Shaping a minibinder against a Weissella cupin

A tyrosine sits among the largely hydrophobic strands of our target, a cupin type-1 domain-containing protein from Weissella, and a helical, 69-residue minibinder lies against it. Nothing here comes from an experiment: the structures and all effects on binding are computed.

The target sequence: MEEKEVATQYGVKTNFRLMPNGEARLGLVATDGSSYTRTVNQTGAWQNSHYHEKYQEVYIVQTGKVVLATYEANDELKLTVYQTGDYFVVPARQSHNIYQEAHAVTHNVKFGDSEPTDWHADEQLDRLIADVDVQTLV

The starting binder: DDEDLVRAIRRLGEKYPEARRHFQIAELLVLADDPPAFEEFEESFGEDEEEREERKRYLDIFSFLLDRV

Co-folded model of the target and the binder:
């Protein structure tokens, strides 16, 4: 079965990418804008900090450790470690970033009634995590 | 363990039915290295035509994804 057949027969577009940060992503994007992504990280890396206006996300940690970066109520950095067997929800309007350690495997489900352009960079969160020694957490 | 994670994914699909098919894909890819659990998933579909078509879709897309994992 070819990628075009998956798209036409199952109503999803496939998106297989090696990201600049080293993540290998296996993505399926449905016509309603919802998506599934499996991510394997070969080297360990942060993503790019952002929030969604309407989409929410569920992350599922199959293998390894993940660090979720969010804000505290006072806009200070909050770091939460999740590991194999954990899942967590990132609600709409919550800025976040994810560090996925080397060889970790995660599954991400993104959904909500929104547009593909519903991705809003949060450069302040990126600046806060730049000083984190993430290796002490994983 | 993998069984606890699979049950959690199933509950997430029930909690968020608008994204159920995505959670089912996640479940299948977690089950890929557990043949008894995968067989149980295959047997969970009913016998009517709608259920048989749904089962076929998941098996076809699952096979496609395994070649690329």
């Amino acid at each position: 079965m070819e990628e075009k057949e998956v798209a036409t027969q199952y109503g999803v577009k496939t998106n297989f990418r090696l990201m600049p940060n080293g993540e290998a992503r296996l993505g399926l994007v449905a016509t309603d804008g919802s998506s599934y992504t499996r991510t394997v990280n070969q080297t360990g890396a942060w993503q790019n900090s952002h929030y969604h206006e309407k989409y929410q996300e569920v992350y599922i940690v199959q293998t390894g450790k993940v660090v979720l970066a969010t804000y505290e109520a006072n806009d200070e950095l909050k770091l939460t470690v999740y590991q194999t067997g954990d899942y967590f929800v990132v609600p709409a309007r919550q800025s976040h970033n994810i560090y996925q350690e080397a060889h970790a495997v995660t599954h991400n489900v993104k959904f909500g009634d929104s547009e593909p352009t519903d991705w809003h960079a949060d450069e302040q969160l990126d600046r806060l995590i730049a000083d984190v020694d993430v290796q002490t957490l994983v | 363990d993998d069984e606890d994670l699979v049950r959690a994914i199933r509950r997430l699909g029930e909690k968020y039915p608008e994204a159920r098919r995505h959670f089912q894909i996640a479940e299948l890819l977690v089950l890929a290295d557990d043949p008894p659990a995968f067989e149980e998933f295959e047997e969970s579909f009913g016998e009517d035509e709608e259920e048989r078509e749904e089962r076929k879709r998941y098996l076809d897309i699952f096979s496609f994804l395994l070649d690329r994992v």

That tyrosine is target Tyr36, covered by the binder's second helix. The first helix rests around target Ile60 and Tyr87, while the fourth meets the target's N-terminal region, Leu26 and Leu28. Every replacement is in the binder, and each mutant is built from and compared with the incumbent, the best design so far.

1. Asp1→Gly with His22→Met is predicted to leave binding about the same. Position 1 has no lasting contact either way. In helix 2, methionine gives up histidine's hydrogen bonds to target Ser34 and the Ser35 backbone but adds packing against target Leu28, perhaps an even trade. The starting design remains the incumbent.

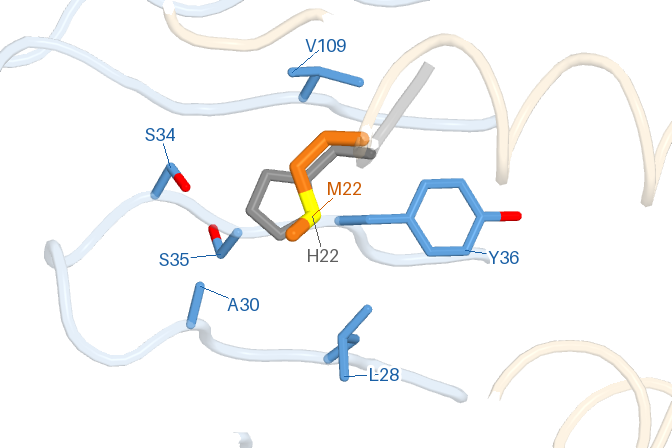
His22→Met, with the old side chain gray, the new one orange, and target residues including Leu28, Ser34 and Tyr36 blue. Here and below, any dashes link polar atoms that lie close in one sampled model; the text follows the consensus of the predictions, so the two can differ.

2. Pairing His22→Met with Val30→Ala is computed to be neutral, and neither is kept. Methionine makes the same trade. Farther along helix 2, valine's packing against target Gln62 and His107 gives way to a hydrogen bond from alanine's backbone to that glutamine.

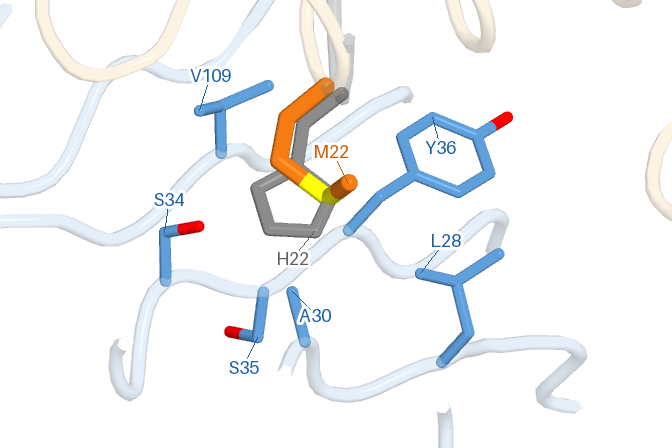
His22→Met beside target Leu28, Ser34, Ser35 and Tyr36.

3. Val30→Ala with Val69→Met makes little predicted difference, so the incumbent stays. The smaller alanine only grazes target Gln62 and His107, and the terminal methionine rests against target Arg38, as valine does. Some helix 1 packing disappears without evident net cost.

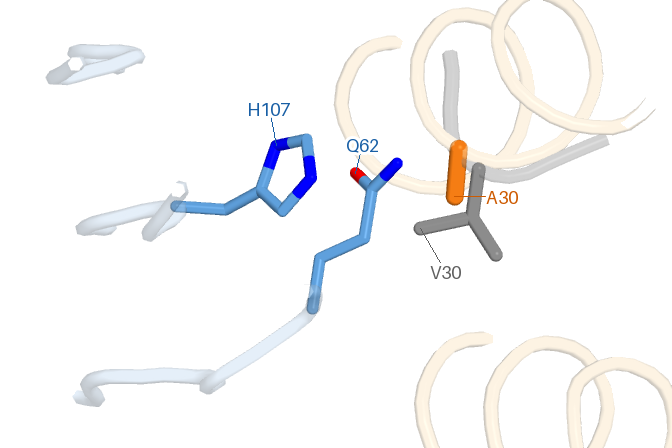
Val30→Ala beside target Gln62 and His107.

4. With Ile9→Leu and Phe64→Met, predicted binding holds level, and neither is adopted. Leucine preserves helix 1's contact with target Ile60. In helix 4, methionine loses target Met1 but still covers Glu3, Val6, Thr14 and Phe16, suggesting that this patch does not demand an aromatic ring.

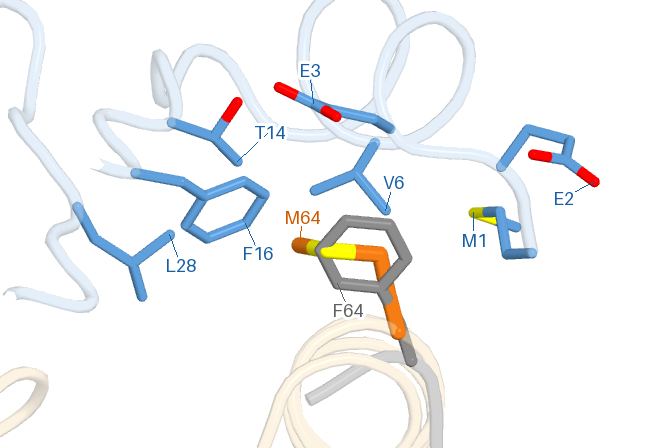
Phe64→Met among target Met1, Glu3, Val6, Thr14 and Phe16.

5. Ala19→Trp with Val30→Gln is predicted to impair binding and is dropped. The loop tryptophan keeps target Phe111, reaches Ser34 and hydrogen-bonds to Asp32, while glutamine loses target His107. Binder His22 also loses its bond to the target backbone, so the added bulk may displace its neighbors.

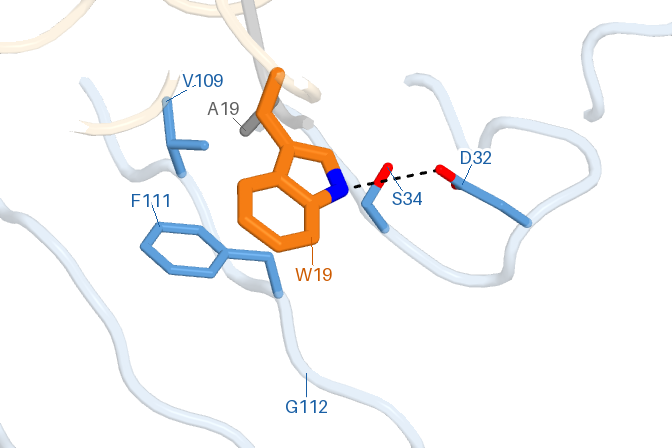
Ala19→Trp near target Asp32, Ser34 and Phe111.

6. The mutant carrying His22→Gln and Ala26→Leu is predicted to bind far worse and is discarded. Glutamine forfeits histidine's hydrogen bonds and close packing. Leucine keeps target His107 but exchanges Tyr36 for Ile60, and binder Ile25 leaves target Leu28 and Tyr36. Possibly the larger residue at 26 props helix 2 away, though either replacement could be responsible.

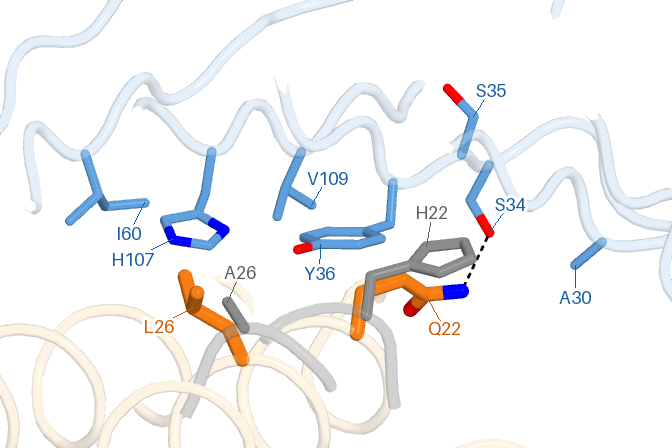
His22→Gln and Ala26→Leu with target Ser34, Tyr36, Ile60 and His107.

7. Glu18→Asp and Arg21→Gln together have no appreciable computed effect and are not retained. The shorter aspartate leaves target Phe111 and just brushes Asp32. Position 21 only skims the target before and after, so both positions appear peripheral here.

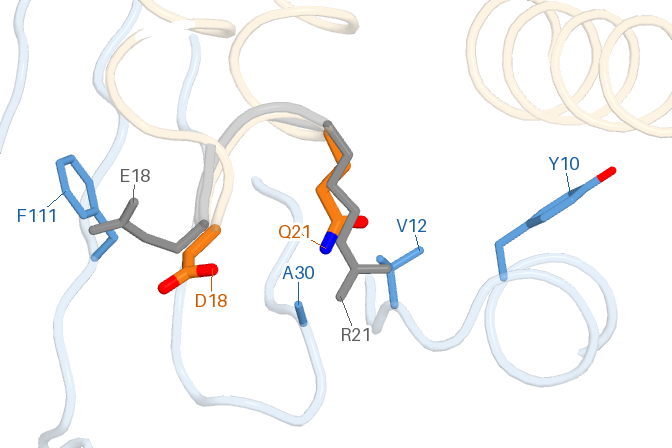
Arg21→Gln and Glu18→Asp with target Tyr10, Val12, Ala30 and Phe111.

8. Tyr16→Leu with Phe23→Leu is computed to be unfavorable, and the incumbent stands. Leucine at 16 still meets target Phe111. At 23, however, phenylalanine spans target Val58, Ile60 and Val109, whereas leucine reaches only Val109, probably leaving this hydrophobic surface underfilled.

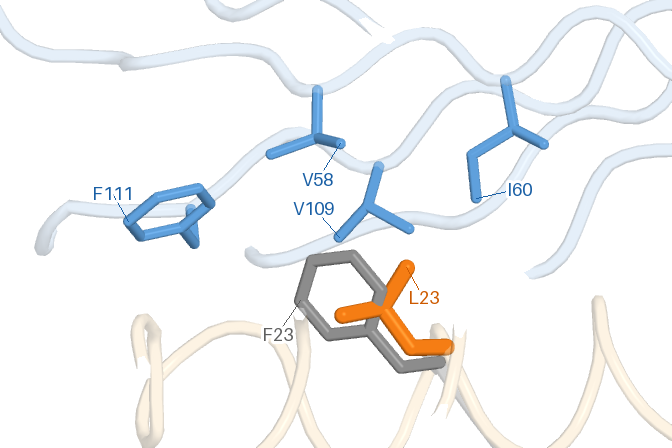
Phe23→Leu facing target Val58, Ile60, Val109 and Phe111.

9. Glu27→Phe with Val69→Met is predicted to improve binding, and this mutant becomes the incumbent. Position 27 has no stable target partner in either form, and position 69 stays against target Arg38. Elsewhere, binder Arg21 gains packing and a backbone hydrogen bond with target Tyr10. The replaced residues' own contacts do not explain the gain.

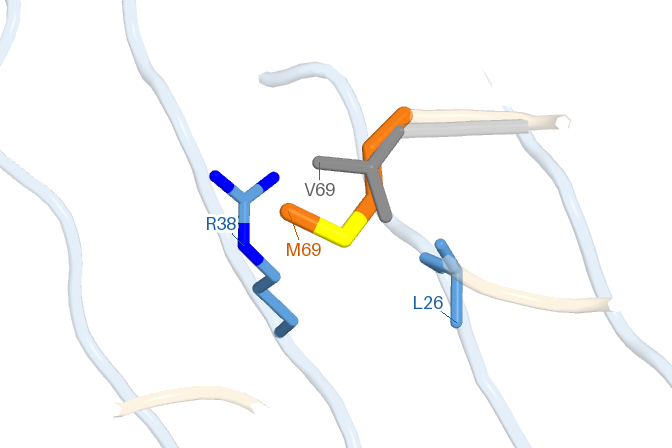
Val69→Met beside target Leu26 and Arg38.

10. Ile61→Ala with Leu65→Ala is computed to be strongly unfavorable and is rejected. In helix 4, the isoleucine covers target Val6, Tyr10 and Leu28, and the leucine covers target Phe16, Leu26 and Leu28. Alanine at 61 hardly reaches the surface, and alanine at 65 meets only target Thr14. Lost hydrophobic burial is the likely cost.

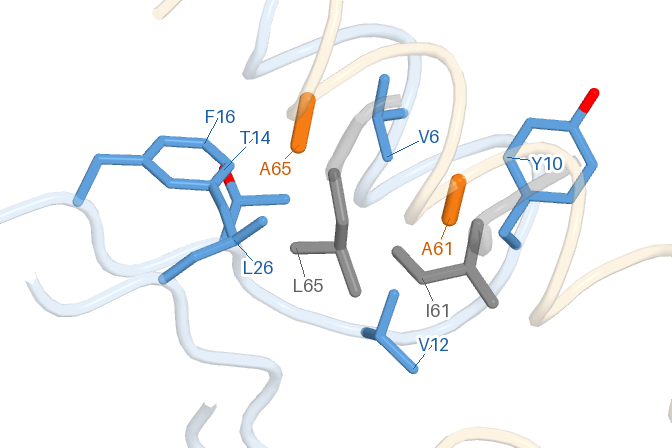
Leu65→Ala and Ile61→Ala near target Val6, Tyr10, Thr14, Phe16 and Leu26, with the old binder overlaid on the new pose.

11. With Val30→Ala and Arg57→Glu, the design is predicted to bind better, and both carry forward. Alanine still fits against target Gln62 and His107. Glutamate settles against target Tyr10, which arginine merely brushes, and binder Asp60 gains a hydrogen bond to that tyrosine. Since earlier mutants with Val30→Ala are neutral, position 57 may matter more, but it is never tested alone.

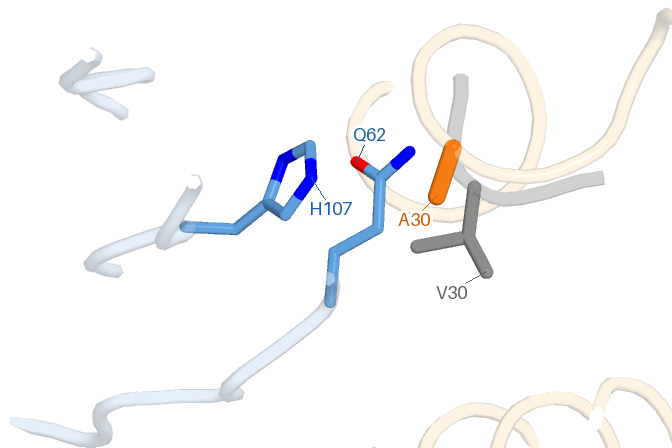
Val30→Ala with target Gln62 and His107.

12. Leu5→Ile with Ile25→Leu is predicted to impair binding severely, so neither stays. Position 5 keeps target Gln62. Leucine at 25 loses target Tyr36, while binder Ile61 and Leu65 both leave target Leu28. Isoleucine and leucine differ only in branching, so shape seems to count as well as hydrophobicity.

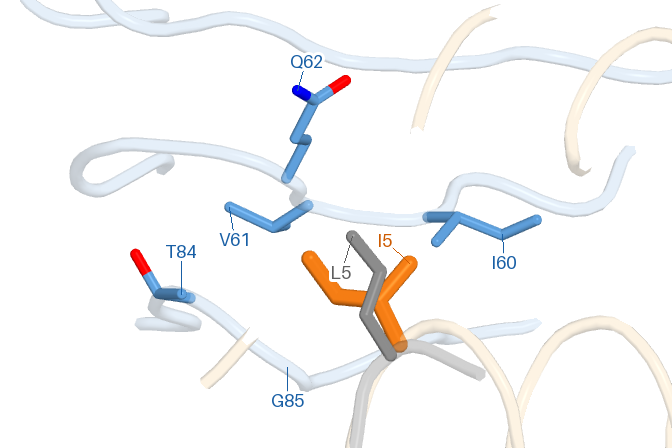
Leu5→Ile near target Ile60, Gln62 and Gly85.

13. Asp1→Gly with Tyr16→Asp gives a mutant predicted to bind much worse, and it is set aside. Position 1 remains uninvolved. Aspartate at 16 keeps target Phe111 but loses Val58, and binder Leu12 leaves target Ile60 and Tyr87. A short, charged side chain probably suits this nonpolar patch poorly.

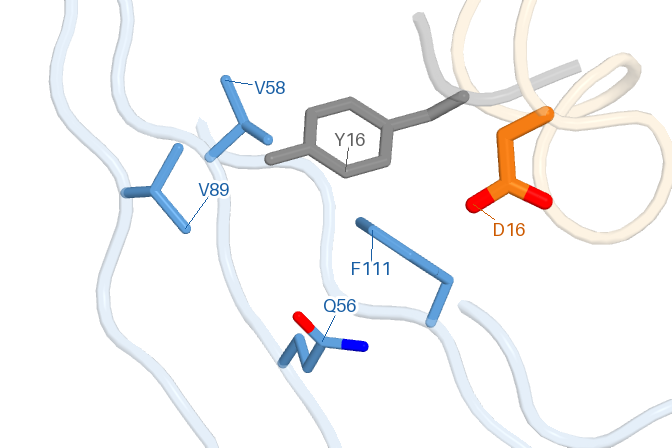
Tyr16→Asp among target Gln56, Val58, Val89 and Phe111.

14. Tyr16→Asp with Leu29→Met is computed to be highly unfavorable and is not kept. In the incumbent, the tyrosine meets target Val58 and Phe111, and the leucine meets target Tyr36. The mutant cannot be placed reliably, so its contacts are unknown, though suspicion again falls on aspartate.

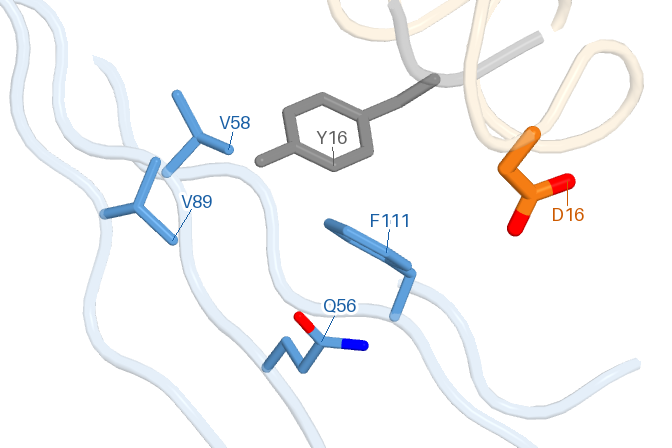
Tyr16→Asp with target Gln56, Val58, Val89 and Phe111.

15. His22→Met with Asp67→Glu is predicted to impair binding, leaving the incumbent in place. Neither acid at 67 holds a target contact. Methionine packs but lacks histidine's hydrogen bonds, and binder Ile61 loses target Leu28. Because earlier mutants tolerate this methionine, the missing bonds alone do not explain the result; the changed background or the partner replacement may contribute.

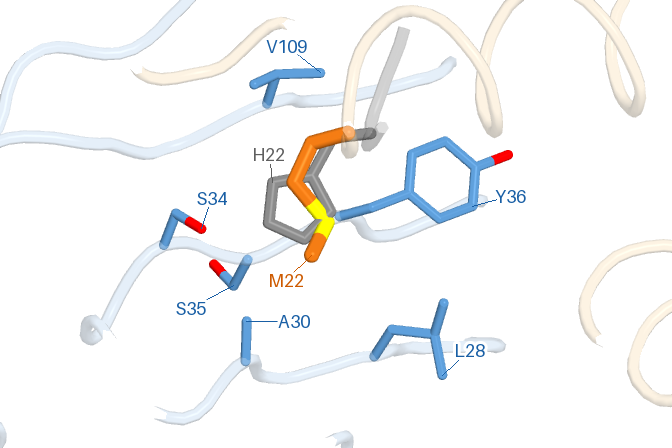
His22→Met beside target Ala30, Ser34, Ser35 and Tyr36.

16. Combining His22→Met with Ile25→Leu is computed to be very unfavorable, and both are dropped. Methionine again packs without hydrogen bonds, while leucine loses target Tyr36 and scarcely reaches Leu28. Together with mutant 12, this suggests a preference for isoleucine at 25.

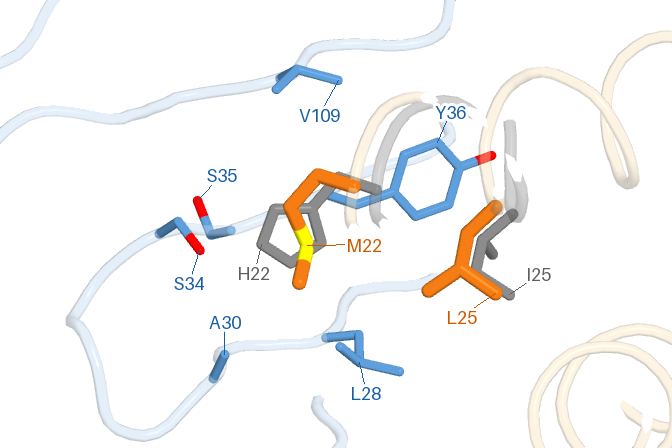
His22→Met and Ile25→Leu against target Leu28, Ser34 and Tyr36.

17. Asp1→Gly with Leu29→Met leaves predicted binding essentially unchanged, and the incumbent stays. Position 1 still has no regular partner. Methionine takes over leucine's contact with target Tyr36, apparently an adequate hydrophobic substitute despite some lost packing nearby.

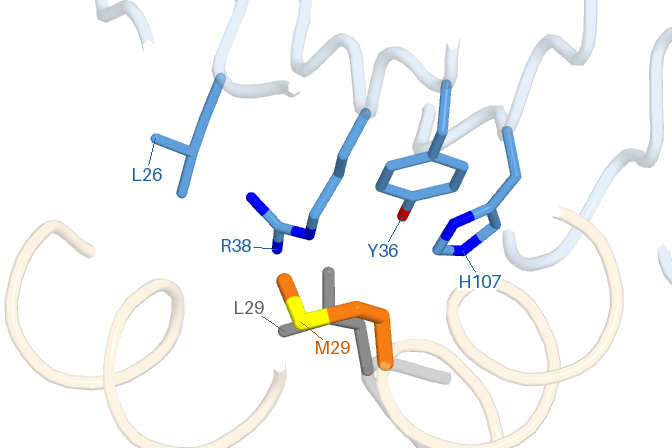
Leu29→Met near target Leu26, Tyr36, Arg38 and His107.

The best design overall is mutant 11, carrying Glu27→Phe, Val30→Ala, Arg57→Glu and Val69→Met. It is predicted to bind far better than the start, with a confidently modelled interface.

Its sequence: DDEDLVRAIRRLGEKYPEARRHFQIAFLLALADDPPAFEEFEESFGEDEEEREERKEYLDIFSFLLDRM

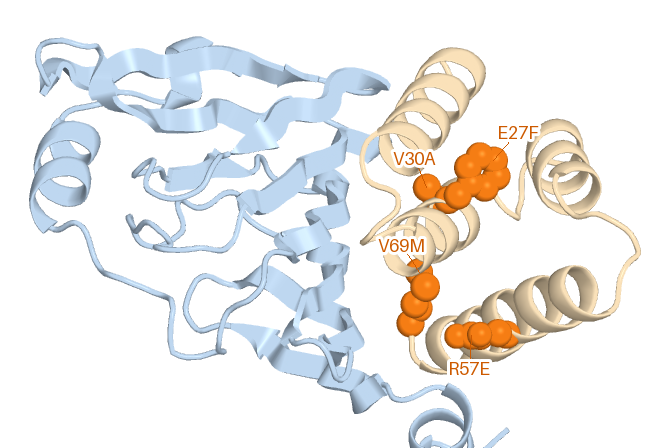
The final complex, with the target pale blue, the binder pale orange, and side chains that differ from the start as orange spheres.

So what does this target want? The predictions favor closely fitted hydrophobic coverage of its strands, although paired replacements make each assignment an inference. On binder helix 2, they favor Ile25 against target Leu28 and Tyr36, Phe23 across target Val58, Ile60 and Val109, a small residue at 26, and His22, which both packs and hydrogen-bonds. Binder Tyr16 suits target Val58 and Phe111. Helix 4 does best with large aliphatic side chains at 61 and 65, and with Glu57 and Asp60 beside target Tyr10.

Binder positions 29 and 64 tolerate methionine, and 30 tolerates alanine. The predictions argue against aspartate at 16, leucine at 25, trimming 61 and 65 together, and removing the rings at 16 and 23 together, and they suggest caution with added bulk at 19 or 26.